# Mutating a nanobody against a Sphingosinicella phasin

The target is a phasin protein from Sphingosinicella.

Target sequence: MKDQTEFYQERIAAAQRAITEAVLMNVRKQAILARDRWIELARQHTHNLLEGEKVRTAKLARDAERELAAAAFGS

Starting nanobody, numbered sequentially like the target: DVQLQASGGGSVQAGGSLRLSCVASQNISDVAPVGWYRQVPGSQRERVALIIVDGILYAGSVEGRFTISRDNAKNSIYLQMNNLKPEDSAVYYCRAWITGSYWGQGTQVTVSS

Predicted starting complex, target first:
Amino acid sequence: MKDQTEFYQERIAAAQRAITEAVLMNVRKQAILARDRWIELARQHTHNLLEGEKVRTAKLARDAERELAAAAFGS
Amino acid sequence: DVQLQASGGGSVQAGGSLRLSCVASQNISDVAPVGWYRQVPGSQRERVALIIVDGILYAGSVEGRFTISRDNAKNSIYLQMNNLKPEDSAVYYCRAWITGSYWGQGTQVTVSS
Repeated sequence: MKDQTEFYQERIAAAQRAITEAVLMNVRKQAILARDRWIELARQHTHNLLEGEKVRTAKLARDAERELAAAAFGS
Repeated sequence: DVQLQASGGGSVQAGGSLRLSCVASQNISDVAPVGWYRQVPGSQRERVALIIVDGILYAGSVEGRFTISRDNAKNSIYLQMNNLKPEDSAVYYCRAWITGSYWGQGTQVTVSS
């Protein structure tokens, strides 16, 4: 999975700027919805990134156990 | 516009410690993402530590040795670096997402063996 953490933070910041700059109420409401959507996408991306790290770490641990078992048996 | 002023770099022996500081020219929201990045000449700037709404992300090479923190009352971001290694030598840049993404000017860290 590609790590896009900074991309999502840039989109959240841009949406926050739109909220701050909005003069009309309906424009501000739409900007808030957009920011909240980007926050949720960022949360999902972070969750997926961390779950991927857990899977890779578990695989490395199993591979290391196999190598140690193989070395012990093959003597 | 927002200015970030980084300091605290220097030269230290391997195994030593340094504390980097970064002060913003205006208030940083306590929920605004902040981080530290580093760059060795000829390489891309890499994330070292980042505080986001979902928690703290560390580069694997620094986890357990570096701690990012913030003091919102002082508009400051810190990086405590312990057990420094020669491969930690780099220019360190703070970063904050306020009304946009802003970078500090960098502070050099040099770790000698």

All structures and binding effects described here are computed, not measured.

## Trial 1: P33K and D54E

With P33K in CDR1 and D54E in CDR2, predicted binding is sharply reduced from that of the starting design, our first baseline. P33 lies against target Q9, while D54 contacts target T46 and forms a salt bridge with target R43. Glutamate keeps that charge but reaches farther, and lysine replaces a compact ring with a long cation. Either could disturb the fit, but the variant has no reliable pose to tell us which.

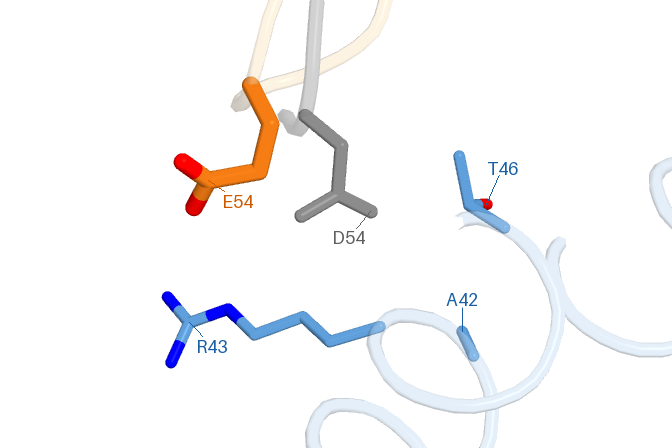
D54E, laid onto the earlier design's pose near target A42, R43 and T46, with the old side chain gray, the new one orange and target residues blue. In every panel, a dashed line is a polar contact in that particular model; the text follows the consensus of the predictions, so the two can differ.

## Trial 2: I98V

I98V, in CDR3, gives a better predicted binder and becomes the baseline. Isoleucine only grazes target A13, and valine, a methylene smaller, grazes target A13 and Q16. Such marginal contacts do not explain the gain.

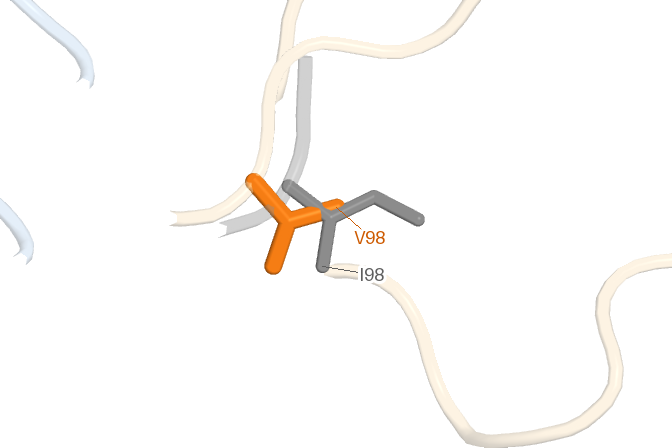
I98V, with no target residue close enough to be drawn.

## Trial 3: T99Q

T99Q, also in CDR3, leaves predicted binding essentially unchanged, so threonine stays. T99 rests against target R17 and hydrogen-bonds to it through the backbone. Glutamine preserves both interactions, reaches target Q16 and T20, and hydrogen-bonds to T20. The cost of ordering a flexible side chain may offset these additions.

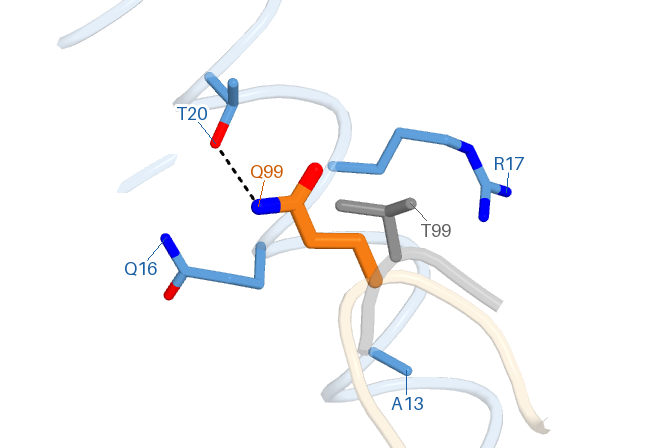
T99Q with target A13, Q16, R17 and T20.

## Trial 4: L50H and R95H

The variant combining L50H in CDR2 with R95H in CDR3 underperforms badly in silico and is dropped. Binder L50 brushes target T5 and E6, and R95 forms a salt bridge with target E10. Histidine is more polar than leucine, and is shorter than arginine and mostly neutral. The model cannot place this variant with confidence, and the two effects cannot be separated.

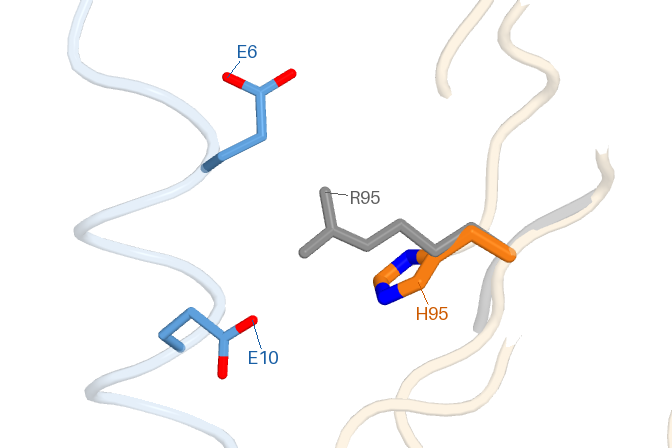
R95H, laid onto the earlier design's pose, with target E6 and E10.

## Trial 5: D54Y and L57Y

Two CDR2 mutations, D54Y and L57Y, yield a far poorer predicted binder, and the baseline stands. The first removes the charge that pairs with target R43; the second puts a large ring where leucine meets target T5. Lost charge pairing and crowding are both plausible, though no dependable pose emerges to test either idea.

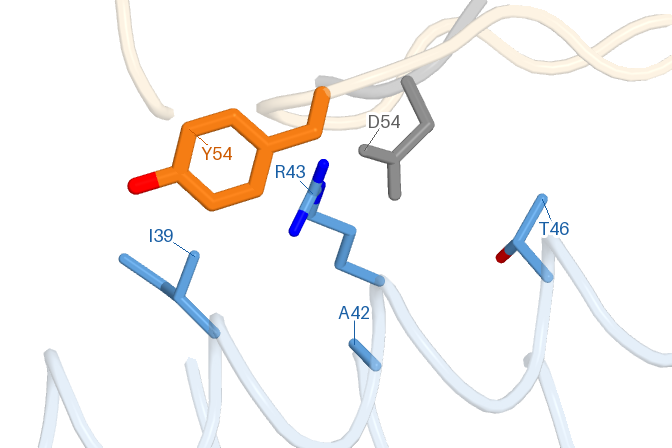
D54Y with target I39, A42, R43 and T46.

## Trial 6: G100D

With G100D in CDR3, the nanobody is predicted to bind much more weakly, so glycine is kept. G100 sits at the fringe of target A13 and R17. An aspartate might seem a natural partner for that arginine, yet the variant's placement becomes uncertain. The loop may need glycine's backbone freedom, or may lack room for a side chain.

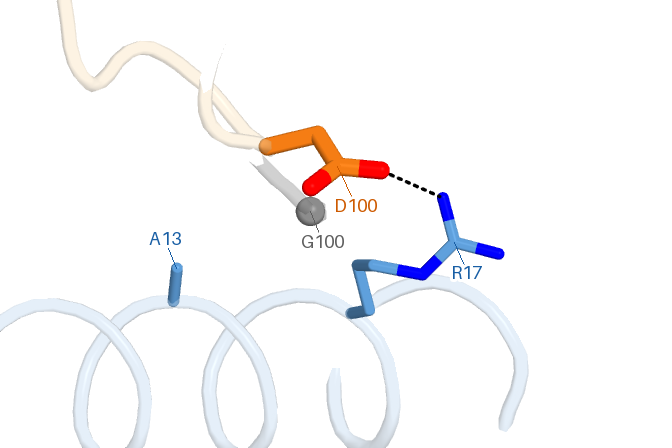
G100D with target A13 and R17.

## Trial 7: L57N and R95T

Predicted binding falls steeply with L57N in CDR2 and R95T in CDR3, and neither is retained. Asparagine replaces the hydrophobic side chain that meets target T5, and threonine cannot reproduce the salt bridge to target E10. With both changed and no trustworthy pose, the loss cannot be assigned to either.

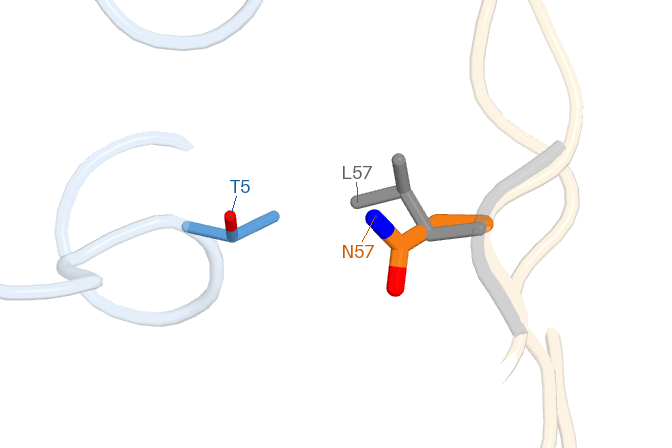
L57N, laid onto the earlier design's pose, with target T5.

## Trial 8: P33T and W97V

P33T in CDR1 together with W97V in CDR3 outperforms the baseline in silico, and both are carried forward. Threonine keeps proline's contact with target Q9. W97 spans target E6, Q9, E10 and A13 and hydrogen-bonds to E10, whereas valine retains only Q9.

The surrounding interface shifts too. Binder V53 gains target I39 and R43, and binder L57 gains target T46. Meanwhile, binder Y37 loses its packing and R47 its salt bridge with target E6, and binder I52 leaves target Q9. The nanobody seems to lean toward its CDR2 side, though neither mutation can be credited alone.

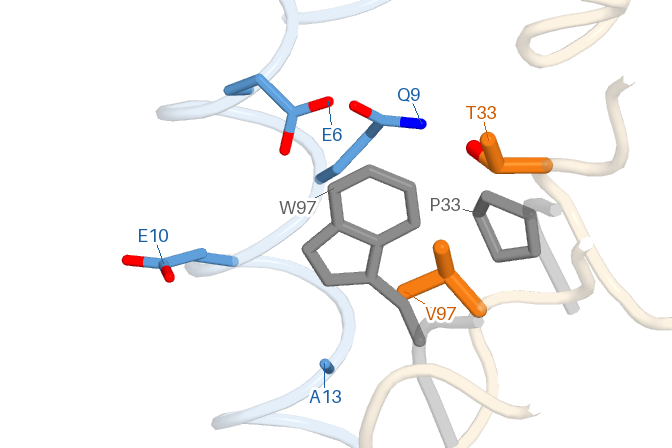
W97V and P33T with target E6, Q9, E10 and A13.

## Trial 9: G55L

Predicted binding is improved by G55L in CDR2, which joins the baseline. Glycine scarcely reaches target T46, but leucine settles against target R43, T46 and H47. These residues lie about a helical turn apart, and their nonpolar portions probably offer a ledge for a hydrophobic side chain. Elsewhere, binder R95 gains a hydrogen bond to target Q9, and binder V53 loses target I39.

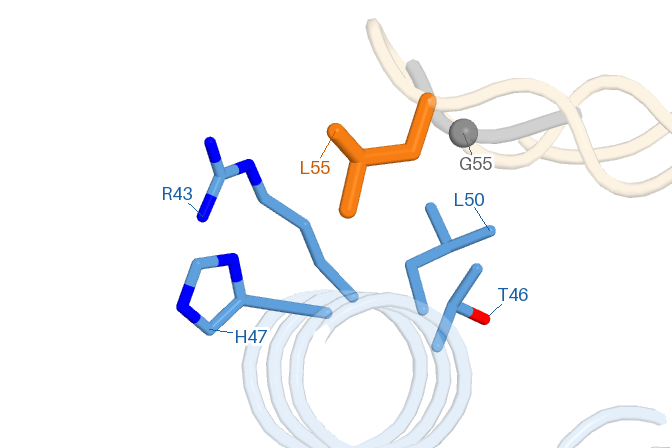
G55L with target R43, T46, H47 and L50.

## Trial 10: T99S

T99S in CDR3 makes a much poorer predicted binder and is set aside. In this baseline, T99 contacts target Q16 and R17. Serine keeps the R17 contact and backbone hydrogen bond but loses Q16. Since glutamine was tolerated earlier, the position may need more bulk than serine offers, although the visible change is small for so large a drop.

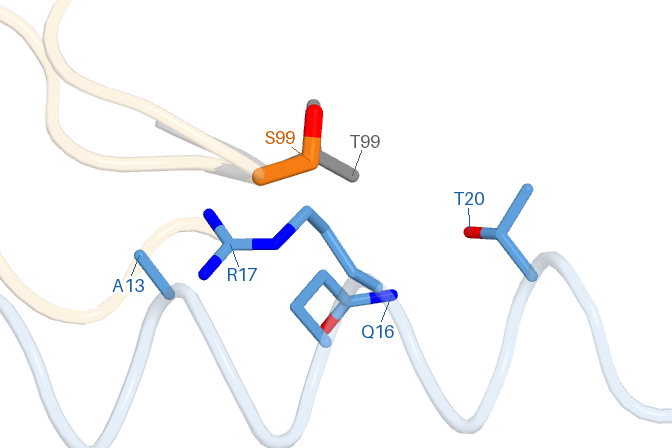
T99S with target A13, Q16, R17 and T20.

## Trial 11: D54H and G100M

The pairing of D54H in CDR2 and G100M in CDR3 is predicted to bind far more weakly and is discarded. Histidine gives up aspartate's salt bridge with target R43 and finds no stable partner. Methionine, despite its size, only skims target A13 and R17, as glycine did.

Binder V53 regains target I39, but binder A32, I52 and R95 lose contacts with target I39, A42 and Q9, respectively. The broken salt bridge is a suspect, but so is replacing G100, given trial 6.

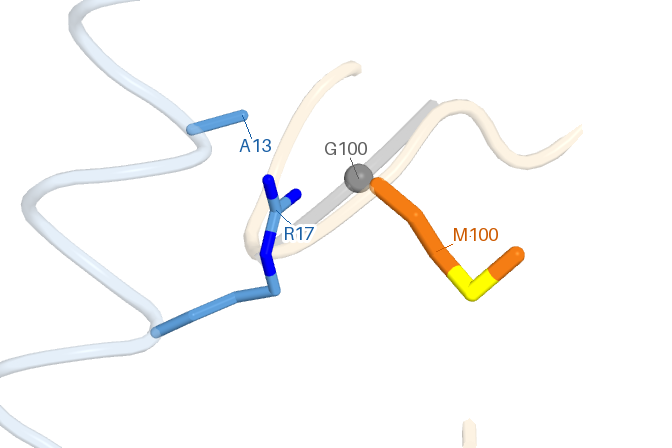
G100M with target A13 and R17.

## Trial 12: L50I

Predicted binding is about the same with L50I in CDR2, and leucine remains. Both isomers make only glancing contact with target T5 and Q9, which may be why the branching matters little. A new contact between binder L55 and the target's own L50 brings no evident benefit.

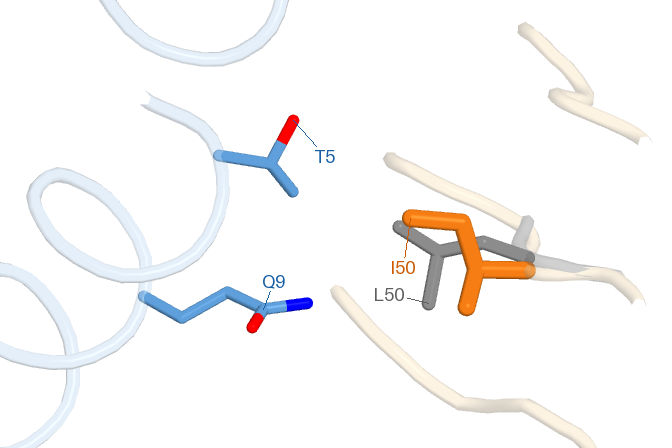
Binder L50I with target T5 and Q9.

## Trial 13: Y58A and V97W

Y58A in CDR2 with V97W in CDR3 produces a better predicted binder, which becomes the baseline. Position 58 has no persistent target contact before or after. The restored tryptophan extends beyond target Q9 to cover E6, E10 and A13 again, and hydrogen-bonds to E10.

Binder R47 recovers its salt bridge with target E6, binder R95 switches from target E6 to E10, and binder L57 meets target T5. Binder A32 and I52 release target I39 and A42. The broad indole is an appealing explanation, but Y58A could act indirectly, and trial 8 showed that a design can improve while losing W97.

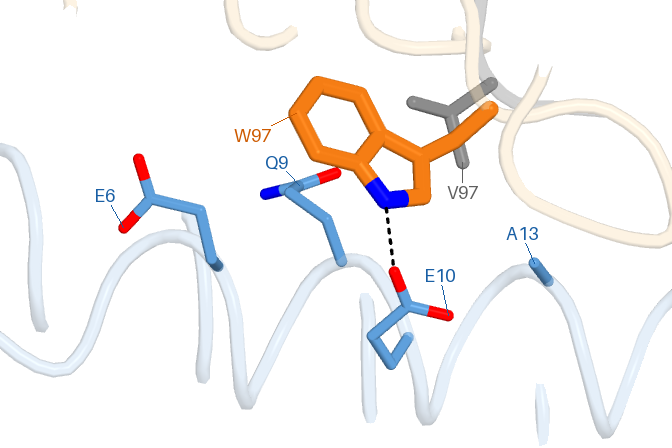
V97W with target E6, Q9, E10 and A13.

## Trial 14: L57F

L57F in CDR2 strongly underperforms in silico, so leucine is kept. Phenylalanine abandons target T5 and only brushes target T46 and L50, while binder R47 moves against T5. Hydrophobicity alone is apparently insufficient, and leucine's size and shape probably matter. That fits the losses seen with tyrosine and asparagine here, although each came with another mutation.

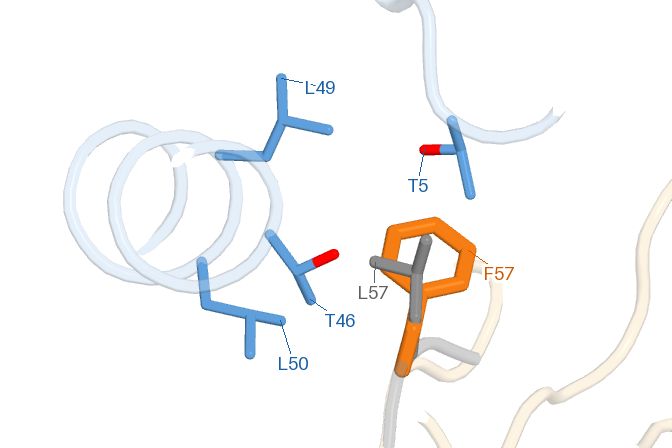
L57F with target T5, T46, L49 and L50.

## Trial 15: R95I

R95I in CDR3 makes little difference to predicted binding and is not adopted. Isoleucine loses the salt bridge to target E10 and has no lasting target contact. Binder W97 also loses its packing with target E6, E10 and A13, while binder Y37 gains packing with E6.

The contacts do not explain this tolerance. The salt bridge appears dispensable in this background, which cautions against blaming its loss for trials 4 and 7.

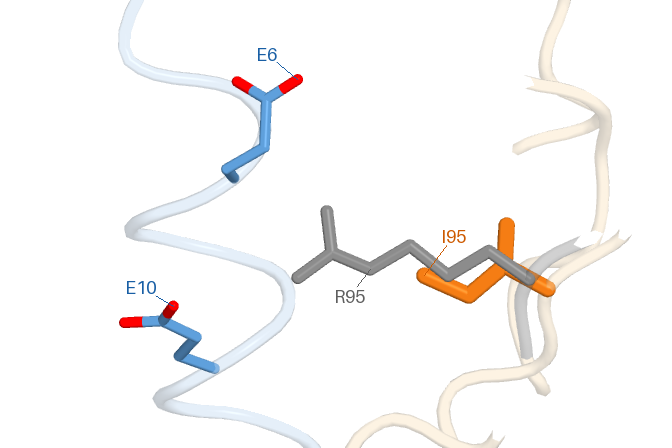
R95I with target E6 and E10.

## Trial 16: I52N

I52N in CDR2 reduces predicted binding, and the baseline holds. Isoleucine lies against target T46; asparagine trades that contact for a hydrogen bond to target R43. The new bond, which must compete with water, probably does not repay the lost nonpolar contact.

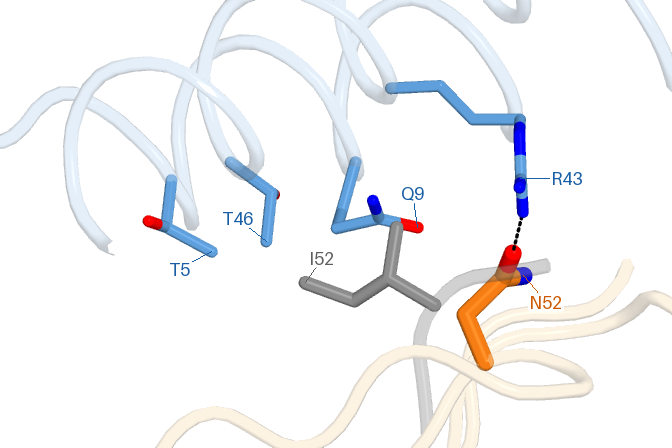
I52N with target T5, Q9, R43 and T46.

## The resulting design

The best design is the one from trial 13, carrying P33T, G55L, Y58A and I98V. It is a far better predicted binder than the start, and its interface is modelled with confidence.

Final sequence: DVQLQASGGGSVQAGGSLRLSCVASQNISDVATVGWYRQVPGSQRERVALIIVDLILAAGSVEGRFTISRDNAKNSIYLQMNNLKPEDSAVYYCRAWVTGSYWGQGTQVTVSS

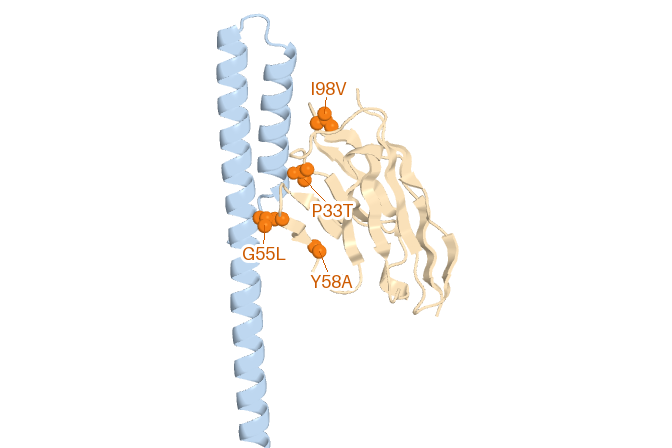
The final complex, with the target pale blue, the binder pale orange and side chains that differ from the start as orange spheres.

## What this target wants from a binder

The predictions favor a binder that engages two helical stretches. On the first, binder W97 covers target E6, Q9, E10 and A13, while binder T33 hydrogen-bonds to target Q9 and binder Y37 to target E6. Binder R47 and R95 complement the acidic target D3, E6 and E10, though R95 can give way to isoleucine. Binder L57 supplies an aliphatic contact to target T5. Beside target Q16 and R17, the models prefer threonine or glutamine at binder position 99, flanked by valine and glycine.

On the second stretch, they favor aliphatic side chains at binder positions 52 and 55, against target R43, T46 and H47, with binder V31 meeting target I39. Binder D54 pairs with target R43 and seems worth keeping, although it was never mutated alone.

The predictions argue against asparagine at binder position 52, an aromatic ring at 57, serine at 99, and aspartate or possibly any side chain at 100. They also show that an added hydrogen bond need not improve a design.